# Side-chain swaps in a minibinder for Crassostrea Toll-like receptor 2

The target is Toll-like receptor 2 from Crassostrea, possibly a single domain of it.

Target sequence: MKRAQDLTRKGYMPIEGCNKGYQYNAFLSFADEDRPLVDQVVTKLEENTILQCQVCVHYRDFTPGKSIYKNIVEAIHMSKKTVVFISRAFLKSSWCKYELRMAMTEESYRKRHVVVMVVLEAIPNTDLPLDVLQYYNKKSYIEKPTSQNDMEVYWKMLGNMVANDDDLY

Starting binder: MSIEELFEEIIDLLEQLIEQAGDEEEDDVIEVFDKVMFAHNNGDSLDYAESARDILRKNKDKIKNKEIADRVLELLDELIKKIKQ

Modelled complex:
């Protein structure tokens, strides 16, 4: 099984050798169907002058012509957090599932919170993979509100979770 | 094995090949991985799946773990067969 430590052995940028801050506050992992919502997230996070968040999204920040595999690994390593936007479309996407698996590996290795889970729609627990279900059981997720009035609180919560640097429980 | 199960096993084995790869073959195995991911995410695309198989066949001689490479080729053939059905 390939982990961040193994990638470091093959000449990828070492996680432990990165003494600089992260290039991005968050890498955003989402299914293509959810892009309109994620575009709002990008705007709200990057226009917030107090939080000064920079985010990584594949359609803007991946290097054209570079392997998608390498782009994903680098995005996770260069980002403080990986925000996963859970929807039925997300759960069907092999890209998204792989990104989540890599982010969870990084979290385990770094012993800090890496994965920020945002739930976009109600999905019965019986339809959730075990990896996702563990976050639901620990209540380690944010739900997208259905009300526009609640969206301001939501942007604030998401911004704070992306900005915070805390140890694993 | 279902199409979904085939994709999952192929991806897992390709990840093992990437882990074991030396500099000479790593980029080729990664390209196979990318093509498999593109196939799955583009409606189980036959074109991407066949491209993945062709690239792996072409480059197999320089892949260190030939047993895993052969297993991936076997699963890709099965996948392609199921997609055509």
């Amino acid at each position: 099984m390939k982990r961040a430590q193994d990638l470091t052995r093959k000449g990828y940028m070492p996680i432990e050798g990165c003494n600089k801050g992260y290039q991005y506050n968050a890498f955003l992992s989402f299914a293509d169907e959810d892009r309109p919502l994620v575009d709002q997230v990008v705007t709200k996070l990057e226009e917030n002058t107090i939080l000064q968040c920079q985010v990584c999204v594949h359609y803007r920040d991946f290097t054209p012509g570079k392997s998608i595999y390498k782009n994903i690994v680098e995005a996770i390593h260069m980002s403080k957090k990986t925000v996963v936007f859970i929807s039925r479309a997300f759960l069907k996407s092999s890209w998204c599932k792989y990104e989540l698996r890599m982010a969870m590996t990084e979290e385990s290795y770094r012993k800090r919170h890496v994965v920020v889970m945002v739930v976009l729609e109600a999905i019965p627990n019986t339809d959730l993979p075990l990896d996702v279900l563990q976050y639901y059981n620990k209540k380690s997720y944010i739900e997208k509100p259905t009300s526009q009035n609640d969206m301001e609180v939501y942007w604030k919560m998401l911004g704070n979770m992306v900005a915070n640097d805390d140890d694993l429980y | 094995m279902s199409i979904e199960e085939l994709f999952e096993e192929i991806i897992d084995l390709l990840e093992q090949l990437i882990e074991q790869a030396g500099d000479e073959e790593e980029d080729d195995v990664i390209e196979v991985f990318d093509k498999v991911m593109f196939a799955h995410n583009n409606g189980d695309s036959l074109d991407y799946a066949e491209s993945a198989r062709d690239i792996l066949r072409k480059n197999k001689d320089k892949i260190k773990n030939k047993e895993i490479a052969d297993r991936v080729l076997e699963l890709l053939d099965e996948l392609i067969k199921k997609i055509k059905q």

All structures and outcomes here are computed rather than measured, so every statement about binding is a prediction.

## Helix 1 and its neighbours on helix 2

Binder Glu15, on helix 1, forms a salt bridge with target Arg101 and both hydrogen-bonds to and rests against Tyr98. Binder Glu26, on helix 2, grazes target Lys10. Where is a candidate with Glu15Arg and Glu26Tyr predicted to land relative to the starting design?

Result: Below it, so the starting design remains the current lead. No reliable binding pose emerges. Arginine facing Arg101 could turn attraction into repulsion, but the two swaps are not tested separately.

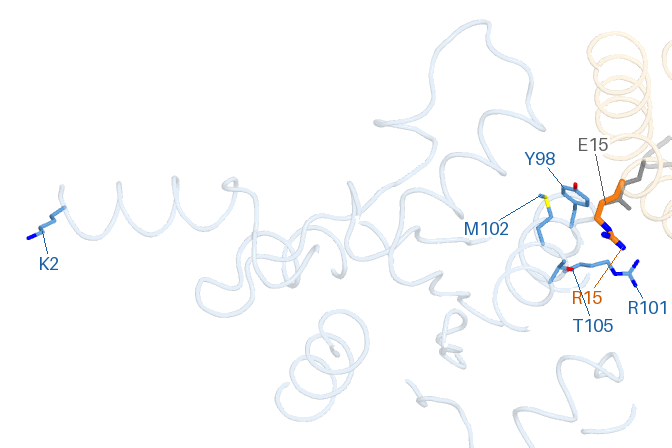
Glu15Arg near target Tyr98 and Arg101, with the old side chain in gray, the new one in orange and target residues in blue. These views use one predicted model apiece and draw its polar contacts as dashes; a bond that most other predictions lack is treated as absent in the text.

Binder Ile11, on helix 1, only brushes target Ser94. Is the Ile11Leu candidate predicted to lose affinity?

Result: Yes, predicted affinity is lost. The model cannot place this candidate with confidence. So faint a contact does not explain the loss; leucine's different branching may disturb the binder's own packing.

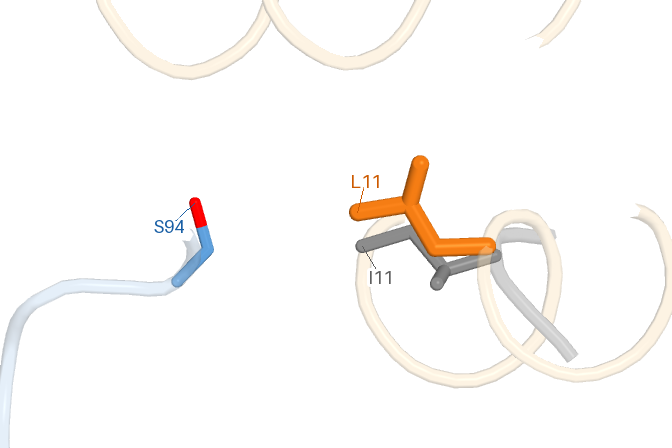
Ile11Leu beside target Ser94.

Binder Glu15 meets target Tyr98 and Arg101, while Phe38, on helix 2, lies against target Ile68 and Trp95. True or false: Glu15Met with Phe38Asp would cost the binder some of its predicted binding.

Result: False; predicted binding is about the same, and the current lead stays. Met15 gives up the polar contacts but packs against target Tyr98 and Met102, and Asp38 just reaches Ile68. Neither original side chain seems indispensable, though a gain at one site could mask a loss at the other.

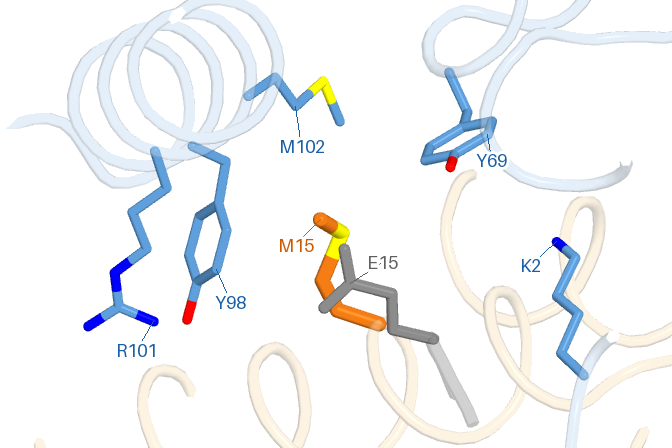
Glu15Met among target Tyr98, Arg101 and Met102.

Binder Asp12, on helix 1, sits at the fringe of target Arg101, and Phe33, on helix 2, nestles against target Tyr69 and Tyr98. Good or bad for predicted binding: Asp12Tyr with Phe33Ile?

Result: Bad. The candidate has no dependable docked arrangement. Isoleucine may be too short to replace a ring between the target's tyrosines, although Tyr12 could also be responsible.

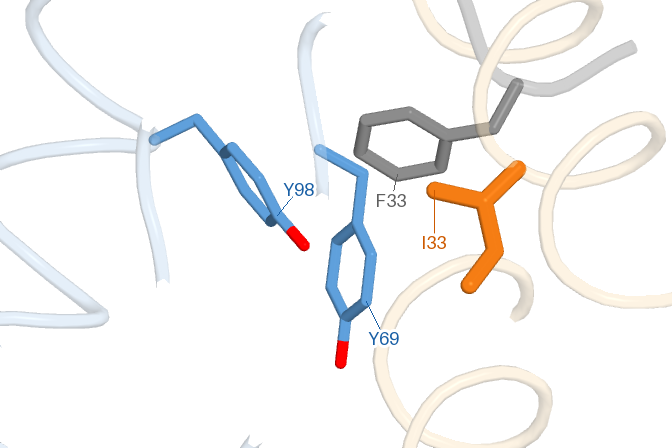
Phe33Ile next to target Tyr69 and Tyr98.

Binder Glu19, on helix 1, makes glancing contact with target Lys2 and Lys10. What is the predicted effect of Glu19Asp on complex formation?

Result: Complex formation is predicted to be essentially unaffected, and the swap is not kept. Asp19 skims target Lys2 and Arg3. A shorter acid probably serves equally well at this loosely engaged, positively charged edge.

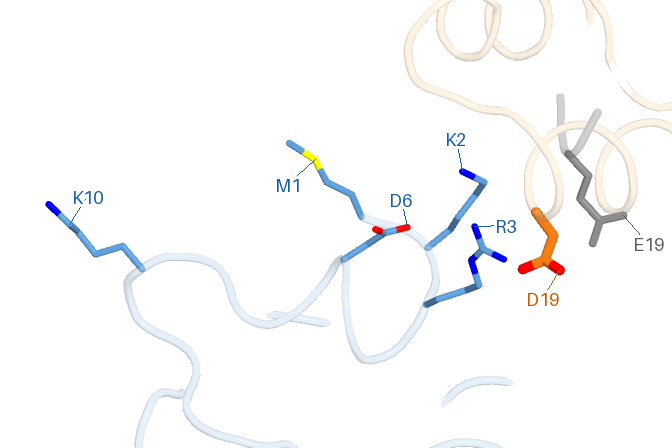
Glu19Asp near target Lys2, Arg3 and Lys10.

## Helix 2 beside target Ser67 and Lys70

Binder Ile30 leans on target Tyr69 and Lys70. Where is the Ile30Glu candidate predicted to land relative to the current lead?

Result: Far above it, and it becomes the current lead. Glu30 keeps that packing and adds a hydrogen bond to target Ser67. Elsewhere on the binder, Glu26 replaces Asp27 as the salt-bridge partner of Lys70, and Phe33 reaches target Trp95. Binder Asp34 loses its hydrogen bond to Ser67, and Glu4 its salt bridge to target Lys97. Glutamate likely fits because its carbon stem can pack while its charged tip suits the serine and lysine nearby.

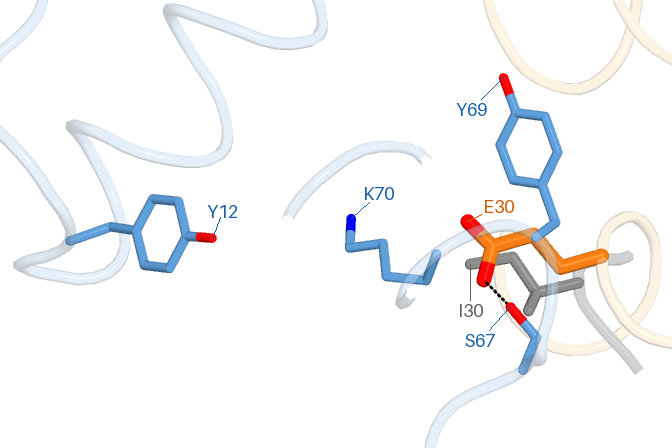
Ile30Glu beside target Ser67, Tyr69 and Lys70.

Binder Glu31 has no lasting contact with the target. Is the Glu31Tyr candidate predicted to lose affinity?

Result: No, it gains predicted affinity and takes over as the current lead, carrying Glu30 with it. Tyr31 lies against target Ser67 and hydrogen-bonds to the backbone of Gly65, while binder Glu30 gains a salt bridge to Lys70. The long ring with its hydroxyl tip appears to engage a loop that glutamate left unused.

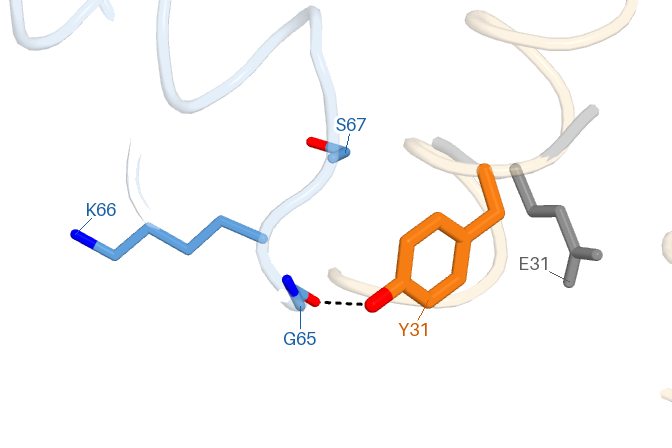
Glu31Tyr along the target loop of Gly65, Lys66 and Ser67.

Binder Tyr31 now touches target Gly65 and Ser67. True or false: Tyr31Ser would cost the binder some of its predicted binding.

Result: True, predicted binding is lost, so Tyr31 stays. Ser31 makes no persistent target contact. A hydroxyl alone seems insufficient without the ring that carries it to the loop.

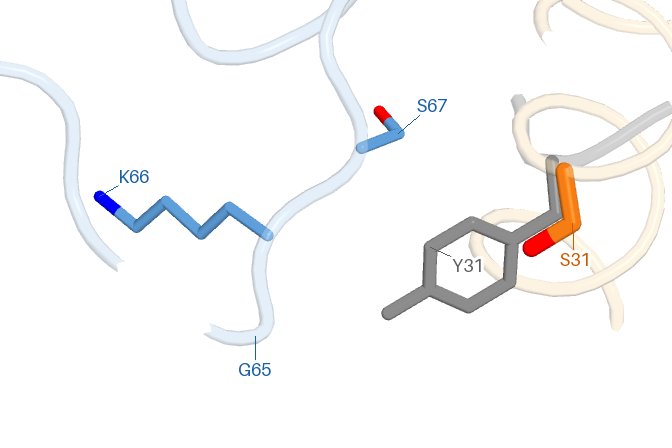
Tyr31Ser opposite target Gly65, Lys66 and Ser67.

## Along the face of helix 2

Binder Met37 fits against target Ser94, Trp95 and Tyr98, and Phe38 against Ile68 and Trp95. Good or bad for predicted binding: Met37Trp with Phe38Pro?

Result: Very bad. No convincing complex is modelled. Tryptophan may crowd a site that suits flexible methionine, and proline, lacking a backbone amide hydrogen, tends to break helices. Either could account for the drop.

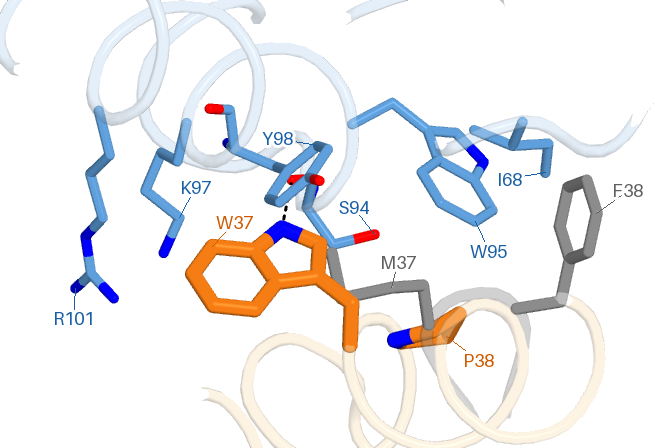
Met37Trp and Phe38Pro near target Ile68, Ser94, Trp95 and Tyr98.

Binder Tyr31 engages target Gly65 and Ser67. Binder Asp34 sits against target Ser67 and Ile68 and hydrogen-bonds to the backbone of Ile68 and Tyr69. What is the predicted effect of Tyr31Ala with Asp34Asn on complex formation?

Result: Complex formation is predicted to be strongly disfavoured. The binder's placement becomes uncertain. Alanine removes the ring, and asparagine trades an acceptor oxygen for a donor group, probably a poor match for backbone amides. The fall exceeds that of Tyr31Ser, hinting that Asp34 matters without isolating it.

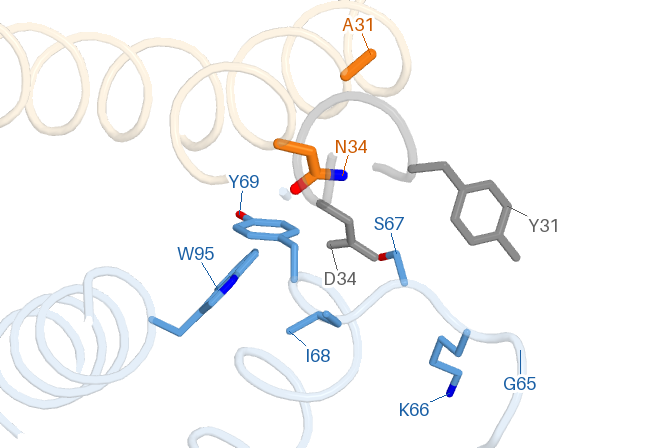
Asp34Asn and Tyr31Ala facing target Gly65, Ser67, Ile68 and Tyr69.

Binder Glu30 hydrogen-bonds to target Ser67, packs against Tyr69 and Lys70, and pairs with the charge of Lys70. Where is the Glu30Leu candidate predicted to land relative to the current lead?

Result: Far below it. The model finds no trustworthy pose. Leucine could supply packing but neither polar interaction, which suggests that the current lead depends on the carboxylate.

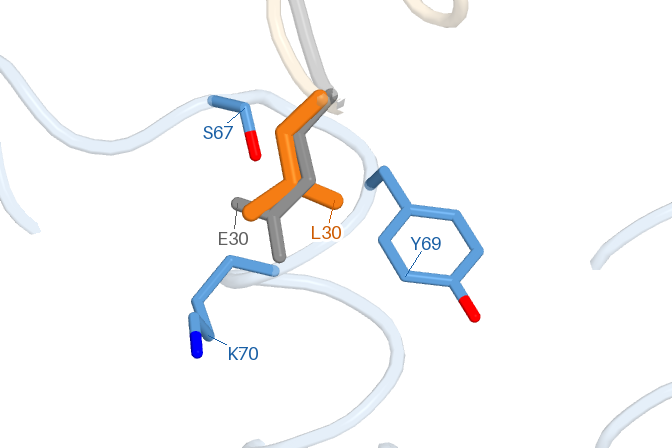
Glu30Leu laid onto the earlier design's pose, with target Ser67, Tyr69 and Lys70.

Binder Glu26 and Glu30 both form salt bridges with target Lys70, and Glu30 also contacts Ser67 and Tyr69. Is a candidate with Glu26Ile and Glu30His predicted to lose affinity?

Result: Yes, a great deal of predicted affinity is lost. How this candidate would dock is unresolved. Isoleucine is nonpolar and histidine mostly neutral, so Lys70 presumably loses its acidic partners, though each swap's share is unknown.

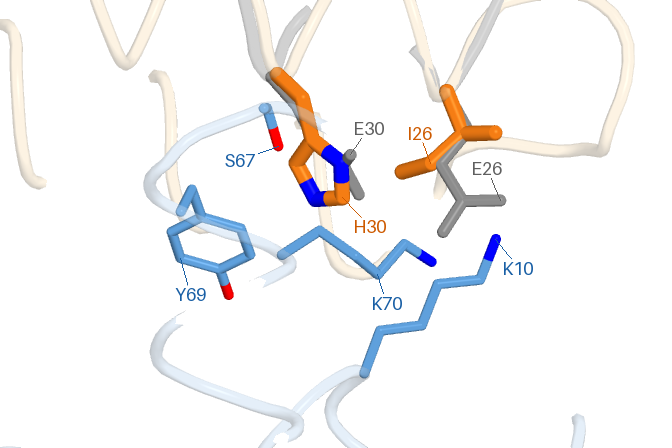
Glu30His and Glu26Ile laid onto the earlier design's pose, with target Lys10, Ser67, Tyr69 and Lys70.

Binder Phe38 covers target Ile68 and Trp95. Binder Asn41 hydrogen-bonds to target Ser93 and the backbone of Ser94, and rests on Ser94 and Trp95. True or false: Phe38Asn with Asn41Asp would cost the binder some of its predicted binding.

Result: False; it gains predicted binding, and both swaps join the current lead. Asn38 hydrogen-bonds to Trp95. Asp41 keeps the earlier hydrogen bonds, adds one to the Trp95 backbone, and packs against Ser93 and Ser94. Binder Asp34 now touches Trp95 and His40 hydrogen-bonds to Ser94, while Glu15 loses its hydrogen bond to Tyr98. A carboxylate plausibly suits the exposed backbone amides where this target helix begins, but neither swap can be credited alone.

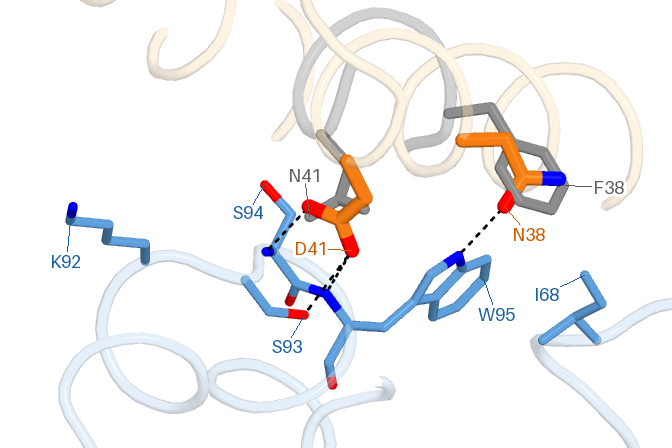
Asn41Asp and Phe38Asn around target Ile68, Ser93, Ser94 and Trp95.

## Positions on helices 1 and 2

Binder Phe7, on helix 1, has no regular contact with the target. Good or bad for predicted binding: Phe7Tyr?

Result: Neither good nor bad, and the current lead is unchanged. Tyr7 also stays clear of the target, so its added hydroxyl apparently has nothing there to engage.

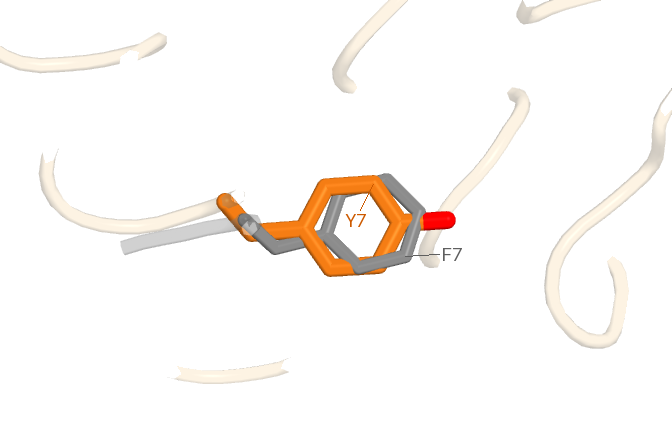
Phe7Tyr, with no target residue close enough to be drawn.

In the current lead, binder Glu30 on helix 2 hydrogen-bonds to target Ser67, lies against Tyr69 and forms a salt bridge with Lys70. What is the predicted effect of Glu30Ile on complex formation?

Result: Complex formation is predicted to be strongly disfavoured, so Glu30 stays. No credible pose remains. Like leucine, isoleucine cannot make glutamate's polar contacts. The starting design did dock with Ile30, however, so the later swaps may have increased the reliance on Glu30.

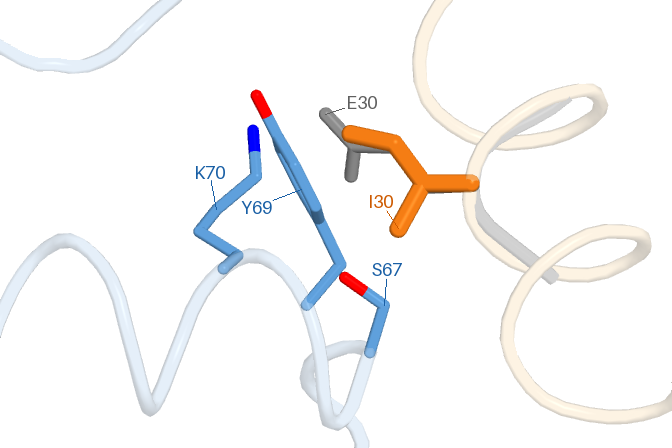
Glu30Ile laid onto the earlier design's pose, with target Ser67, Tyr69 and Lys70.

## The complete interface

The best design overall carries Ile30Glu, Glu31Tyr, Phe38Asn and Asn41Asp. It is predicted to bind far better than the starting design, with a confidently modelled interface.

Final binder: MSIEELFEEIIDLLEQLIEQAGDEEEDDVEYVFDKVMNAHDNGDSLDYAESARDILRKNKDKIKNKEIADRVLELLDELIKKIKQ

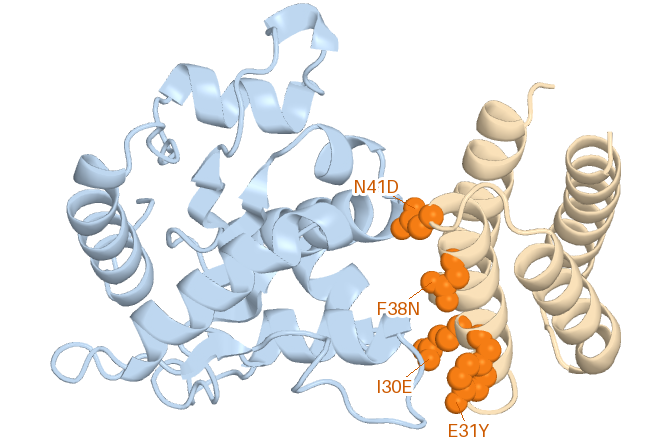
The whole final complex, with the target in pale blue, the binder in pale orange and the side chains that differ from the start as orange spheres.

The predictions favour an interface carried mainly by binder helix 2. The clearest preference is for glutamate at position 30, facing target Ser67, Tyr69 and Lys70, with Glu26 also pairing with Lys70. Position 31 favours tyrosine, which reaches the Gly65 loop where glutamate and serine do not.

In the middle, the models keep Phe33 and Met37 against the target's aromatic patch around Trp95 and Tyr98, and Asp34 against the backbone of Ile68 and Tyr69. These were changed only in paired swaps, so their individual importance is inferred. Further along, the small polar pair Asn38 and Asp41 is favoured beside target Ser93 to Trp95, supported by binder His40.

On helix 1, Glu15 pairs with target Arg101 and Ile18 rests on Tyr69. Conservative swaps at positions 7 and 19 make little predicted difference, but position 11 prefers isoleucine to leucine.

The predictions argue against nonpolar residues at binder position 30, a short side chain at 31, and removing the acids around target Lys70. With less certainty, they also discourage arginine at 15, losing the ring at 33 or the charge at 34, extra bulk at 37, and proline within helix 2.